The target is D-aminoacyl-tRNA deacylase from Streptococcus agalactiae serotype III.

Target sequence: MKIIIQRVNQASVSIEDDVVGSIEKGLVLLVGIAPEDTTEDIAYAVRKITSMRIFSDDEGKMNLSIQDIKGSVLSISQFTLFADTKKGNRPAFTGAADPVKANQFYDIFNQELANHVSVETGQFGADMQVSLINDGPVTIVLDTKNK

Starting nanobody: EVQLLESGGGLVQPGGSLRLSCAASGFTFSYYMMSWVRQAPGKGPEWVSGILYDGSATYYADSVQGRFTISRDNSKNTLYLQMNSLRAEDTAVYYCARYVKEVYDSGLSHLGLDSRGQGTLVTVSS

The two are predicted to dock like this:
């Protein structure tokens, strides 16, 4: 799995003019599923995201997790994280799982994550507009292949 | 109200071809990923093919790869499935579906697929 994690003060996802998911303080996740991913990759990603200390305490130090602040997750499926840009100016996305596996594993990931934190989602494969205010900024790449 | 109206099914011999169409209404078609799903008699639904909202990416089940071609015309709100080299095991009712959030049903649950019409019957028989 590849996940781009952005710390936010607020975020939303819209389809046309309709907001389909919205959070305040928490994390935006851009989630990519690879063909070889297993439930072990999901479990690892959920544990790291829920426990990562990237929120400031009252002394301004990043000592708090999303659970500690009772924050929310906006989870967005994003196959373009597997873009191959080495040749030409048109990216290839051959490293991503097919939509059956991608949607199934994305759904399992969101359900497991929802056991720990509030989770909002977009729509799989839709034309989405994601609005966010990155707080920091703080942007982290989580790759379950590089533990 | 979302409506998906499938057509183009029929009786065809093995090795033959058919082109399925799905007319979409009640939503902005160009914003949604679309799929073809089929259901053979006495079996559960099987995902066949998918296409991204703008047509920039297409996907196929292993059983149809190289024989079927999914396409869409966003100006006509229509989804297509070109089926070539048809086999007896392709016999099924074919449905078009749109991906949505939070679908909990016996047929198309967990794939995020919503709203299907009556389908169109494809029978491959000599």
């Amino acid at each position: 799995m590849k996940i781009i994690i952005q710390r936010v003060n607020q975020a939303s996802v819209s389809i046309e003019d309709d907001v389909v998911g919205s959070i305040e303080k928490g994390l935006v996740l851009l989630v990519g599923i690879a063909p070889e991913d297993t439930t072990e990759d999901i479990a690892y990603a959920v544990r790291k995201i829920t426990s990562m200390r990237i929120f400031s305490d009252d002394e301004g130090k990043m000592n708090l997790s999303i659970q500690d602040i009772k924050g929310s997750v906006l989870s967005i499926s994003q196959f373009t994280l597997f873009a191959d840009t080495k040749k030409g100016n048109r990216p290839a996305f051959t490293g991503a799982a097919d939509p059956v596996k991608a949607n199934q594993f994305y759904d399992i990931f969101n359900q497991e994550l929802a056991n720990h934190v509030s989770v909002e989602t977009g729509q799989f494969g839709a034309d989405m507009q994601v609005s966010l205010i990155n707080d920091g900024p703080v942007t982290i790449v989580l790759d379950t292949k590089n533990k | 109200e979302v409506q998906l109206l499938e057509s183009g099914g029929g009786l065809v011999q093995p090795g033959g071809s058919l082109r399925l169409s799905c007319a979409a209404s009640g939503f902005t078609f160009s914003y949604y990923m679309m799929s073809w799903v089929r259901q053979a008699p006495g079996k559960g639904p099987e995902w066949v093919s998918g296409i991204l909202y703008d047509g920039s990416a297409t996907y196929y089940a292993d059983s149809v790869q190289g024989r079927f071609t999914i396409s869409r015309d966003n100006s006509k709100n229509t989804l297509y499935l070109q089926m070539n080299s048809l086999r007896a095991e392709d016999t099924a009712v074919y449905y078009c579906a749109r991906y949505v959030k939070e679908v909990y049903d016996s047929g198309l649950s967990h794939l995020g697929l919503d709203s299907r019409g009556q389908g169109t019957l494809v029978t491959v028989s000599s």

All structures and binding outcomes described here were computed, not measured.

Round 1 combined Y99F and K101M in the binder's CDR3 (numbering is sequential along each chain), and the predicted loss was large. In the starting design, Tyr99 rested against target Phe124, while Lys101 hydrogen-bonded to the backbone of target Val20 and Thr121. Methionine cannot donate those bonds, but the variant could not be placed reliably, and this round alone did not separate the two changes. The starting design remained the template.

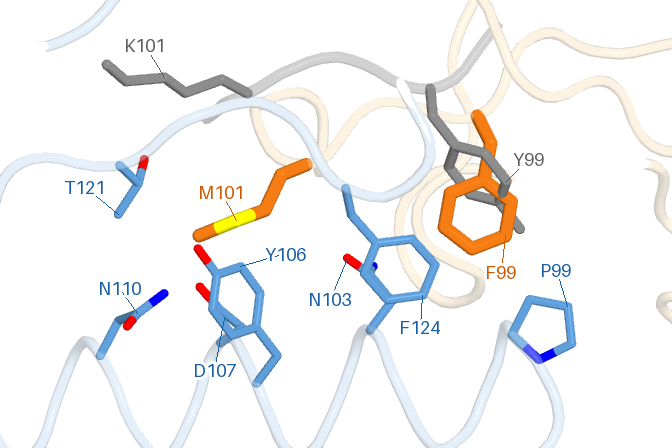
Y99F and K101M, with old side chains gray, new ones orange and target residues, including Pro99, Thr121 and Phe124, blue. In every panel, a dashed line is a polar contact in that particular model; the description keeps to bonds found in a majority of the models.

In round 2, Y99F alone improved the modelled interface. Phe99 kept target Phe124, added contacts with target Pro99 and Asn103, and made a backbone hydrogen bond with target Gln123. Binder Met33 and Leu52 lost touch with target Phe124 and Gly125, respectively. The ring probably settled into this largely nonpolar patch more easily without its hydroxyl. Y99F was carried forward, and K101M became the likely cause of the earlier loss.

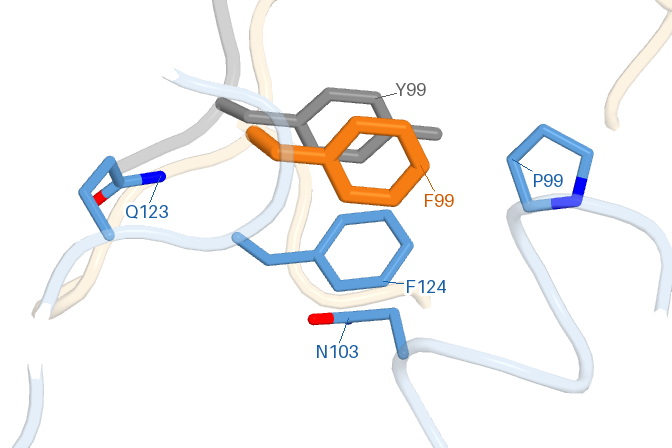
Y99F beside target Pro99, Asn103, Gln123 and Phe124.

Round 3 tried H110R in CDR3, which left predicted binding about level. His110 had only grazed target Gln104, whereas Arg110 made a backbone hydrogen bond with it. Meanwhile, binder Lys101 gained a bond to target Thr121 and lost its bond to the Val20 backbone. These shifts may have cancelled out, and the template kept histidine.

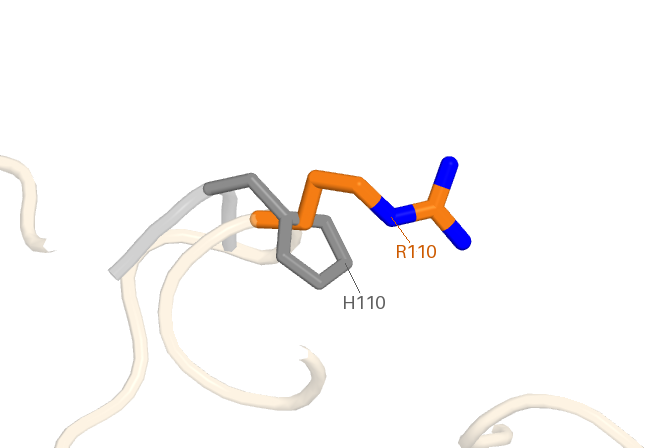
H110R, with no target residue near enough to be drawn.

A57I, in round 4, gave a slight predicted gain. Ala57 in CDR2 had no lasting contact with the target, but isoleucine reached target Phe79 and Phe93. A larger, branched hydrocarbon can cover aromatic surface that a methyl group cannot reach, which plausibly explained the benefit. Ile57 joined the template.

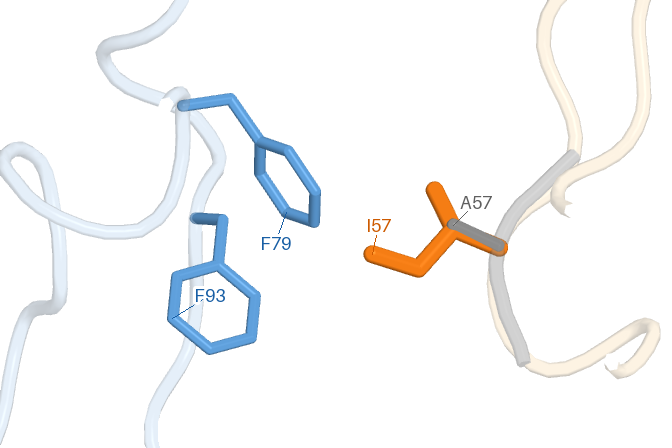
A57I beside target Phe79 and Phe93.

Round 5 introduced K101W, and the variant was expected to be a far weaker binder. No dependable bound structure emerged. Lysine's slender, flexible chain had brought an amine to the backbone of target Val20 and Thr121, and a bulky, rigid indole presumably could not reproduce that arrangement. Lys101 stayed.

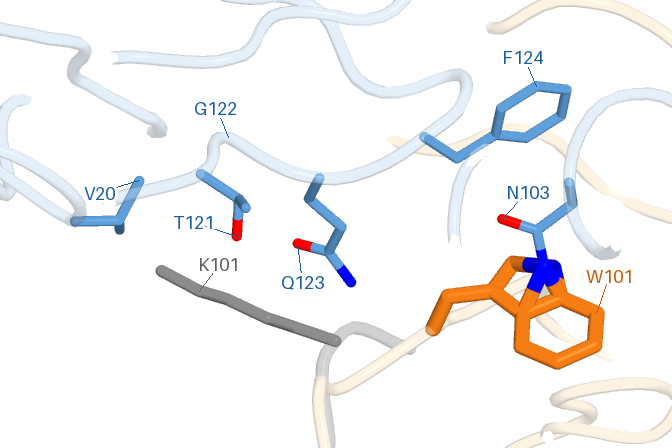
K101W among target residues including Val20, Thr121 and Gly122.

Round 6 paired Y31H in CDR1 with K101T, and the modelled interface deteriorated. His31 preserved tyrosine's contacts with target Ile15, Glu16 and Asp127 and added hydrogen bonds to both acids. Thr101 bonded to target Gln123 and the Gly122 backbone in place of Val20 and Thr121. Elsewhere, CDR3 gained contacts with target Asn103 and Asp107, while binder Ile57 lost target Phe93. The new bonds may not have made up for lysine's reach, although neither change could be blamed alone. Both were dropped.

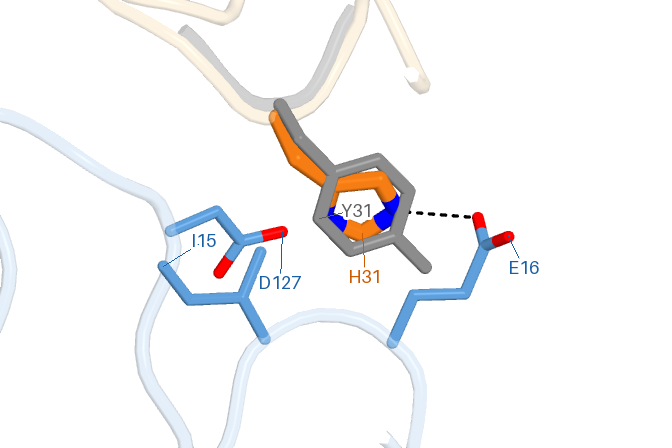
Y31H beside target Ile15, Glu16 and Asp127.

With L52V in CDR2 and V100H in CDR3, round 7 was inferior by the score. Leu52 had leaned on target Phe79, while the shorter valine found no consistent partner. Binder position 100 merely brushed target Gln123 with either side chain. Lost hydrophobic packing was the more visible explanation, but a cost from histidine could not be excluded. The template was unchanged.

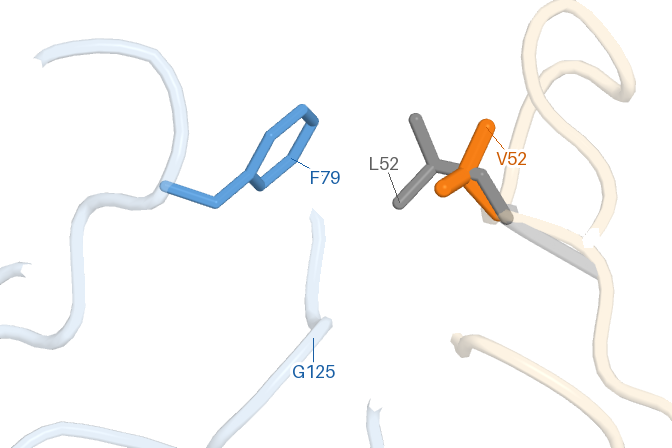
L52V near target Phe79 and Gly125.

In round 8, Y31R was predicted to diminish binding. Arginine formed salt bridges with target Glu16 and Asp127, and kept both the Ile15 contact and the main-chain bond to Asp127. However, tyrosine's packing against Glu16 disappeared, as did binder Thr28's hydrogen bond to that residue and binder Ile57's contact with target Phe93. Exposed salt bridges often barely repay the cost of shedding water, which may have applied here. Tyr31 was retained.

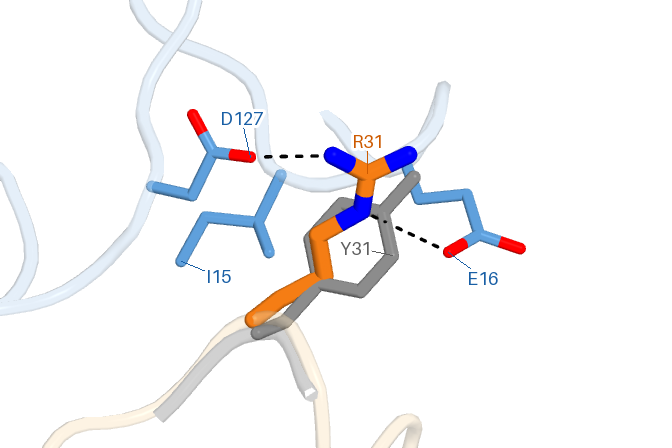
Y31R with target Ile15, Glu16 and Asp127.

Round 9 tested Y31F, and the score was essentially unmoved. Phenylalanine reproduced tyrosine's contacts with target Ile15, Glu16 and Asp127, and binder Lys101 picked up a bond to the backbone of target Gly122. This suggested that the ring mattered more at position 31 than its hydroxyl. The change was not adopted.

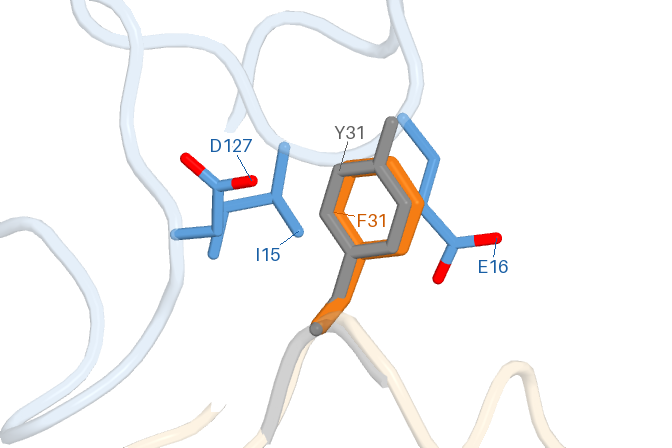
Y31F against target Ile15, Glu16 and Asp127.

Round 10 brought E102R and D114E into CDR3, a pair predicted to boost binding slightly. Neither original residue had engaged the target consistently. Arg102 now skimmed target Asp107 and Gln111, Glu114 stayed clear, and binder Val103 came to rest on Asp107. Replacing a negative charge with a positive one near that aspartate may have helped, but the changes were not tested separately. Both entered the template.

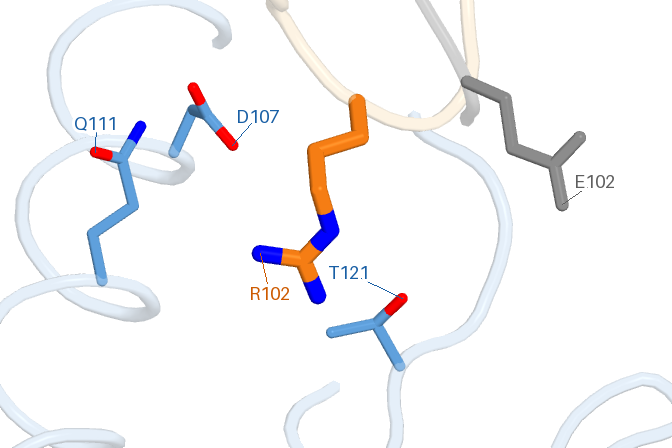
E102R near target Asp107, Gln111 and Thr121.

Y31R and F99K together, in round 11, produced a large predicted loss. The template's aromatic contacts at both sites gave way to a complex too uncertain to interpret. Y31R had already been unfavorable alone, and lysine probably added a penalty by putting a charge against target Pro99 and Phe124. Neither was kept.

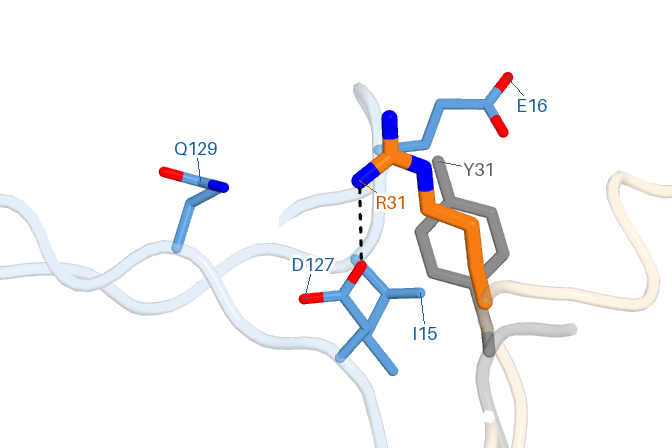
Y31R alongside target Ile15, Glu16, Asp127 and Gln129.

Round 12 made T28R and M33F in CDR1, giving what was expected to be a weaker binder. Arg28 replaced threonine's hydrogen bond to target Glu16 with a salt bridge, and Phe33 touched target Pro99 and Gly125 as methionine had. Further away, target Phe79 exchanged binder Ile57 for Tyr59, binder Lys101 shifted from target Val20 toward Thr121, and binder Val103 left target Asp107. The larger side chains may have nudged the whole nanobody out of position, though their separate effects were unknown. The pair was discarded.

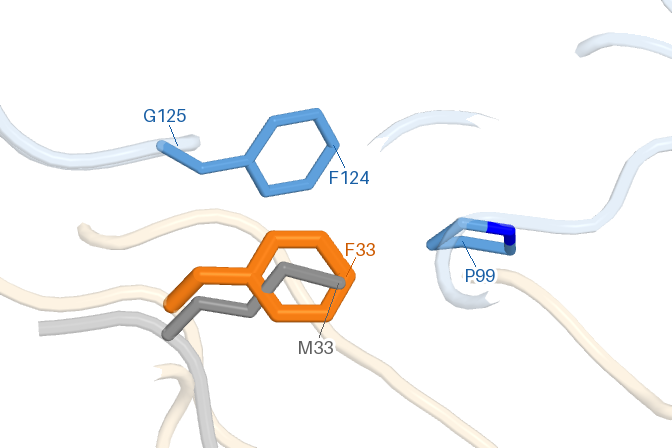
M33F beside target Pro99, Phe124 and Gly125.

In round 13, V103I made no appreciable difference to predicted binding. Isoleucine kept valine's contact with target Asp107 and also reached Gln104. Binder Lys101 gained packing against target Thr121, but binder Tyr32 lost target Ile15. The trade appeared even, and Val103 stayed.

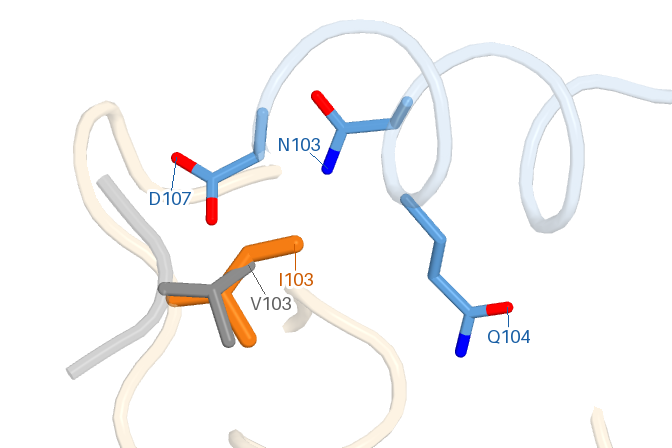
V103I near target Asn103, Gln104 and Asp107.

Round 14 applied H110R to the updated template, and it was probably inferior by the score. Here His110 already had a backbone hydrogen bond with target Gln104, which arginine gave up for a glancing contact with target Asp107. Binder Arg102 took over from Val103 against Asp107 and made a backbone bond with target Thr121. The contrast with round 3 hinted that the effect depended on neighboring residues. His110 was kept.

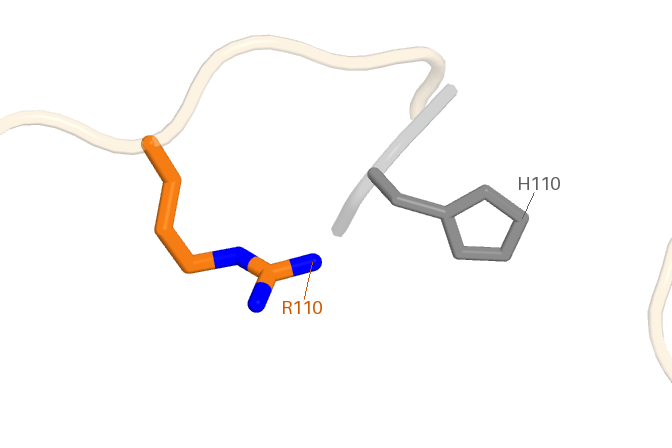
H110R, with the old binder laid onto the new pose and no target residue close enough to be drawn.

The best design overall came from round 10 and carried A57I, Y99F, E102R and D114E. It was expected to be a far stronger binder than the starting nanobody, with moderate confidence in its modelled interface.

Final sequence: EVQLLESGGGLVQPGGSLRLSCAASGFTFSYYMMSWVRQAPGKGPEWVSGILYDGSITYYADSVQGRFTISRDNSKNTLYLQMNSLRAEDTAVYYCARFVKRVYDSGLSHLGLESRGQGTLVTVSS

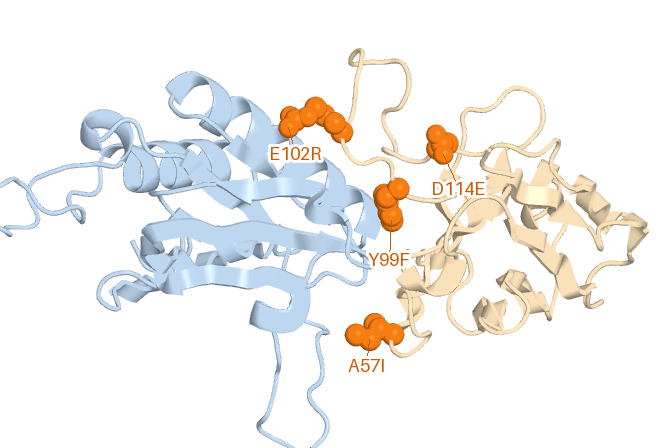
The whole final complex, with the target pale blue, the binder pale orange and side chains that differ from the start as orange spheres.

For this target, the predictions favored phenylalanine at binder position 99, against target Pro99 and Phe124, and lysine at 101, reaching the target backbone around Val20. They also favored tyrosine or phenylalanine at 31, over target Ile15, Glu16 and Asp127. In CDR2, sizeable aliphatic side chains suited the target's aromatic patch: Ile57 on Phe79 and Phe93, and probably Leu52 on Phe79. Arg102 with Glu114 offered a small advantage, and Thr28 with Met33 was preferred to the bulkier pair tried.

The predictions argued against replacing Lys101 and, on evidence from paired changes, against putting a charge at 99 or shortening Leu52. They also disfavored trading the ring at 31 for arginine, even though it formed new salt bridges.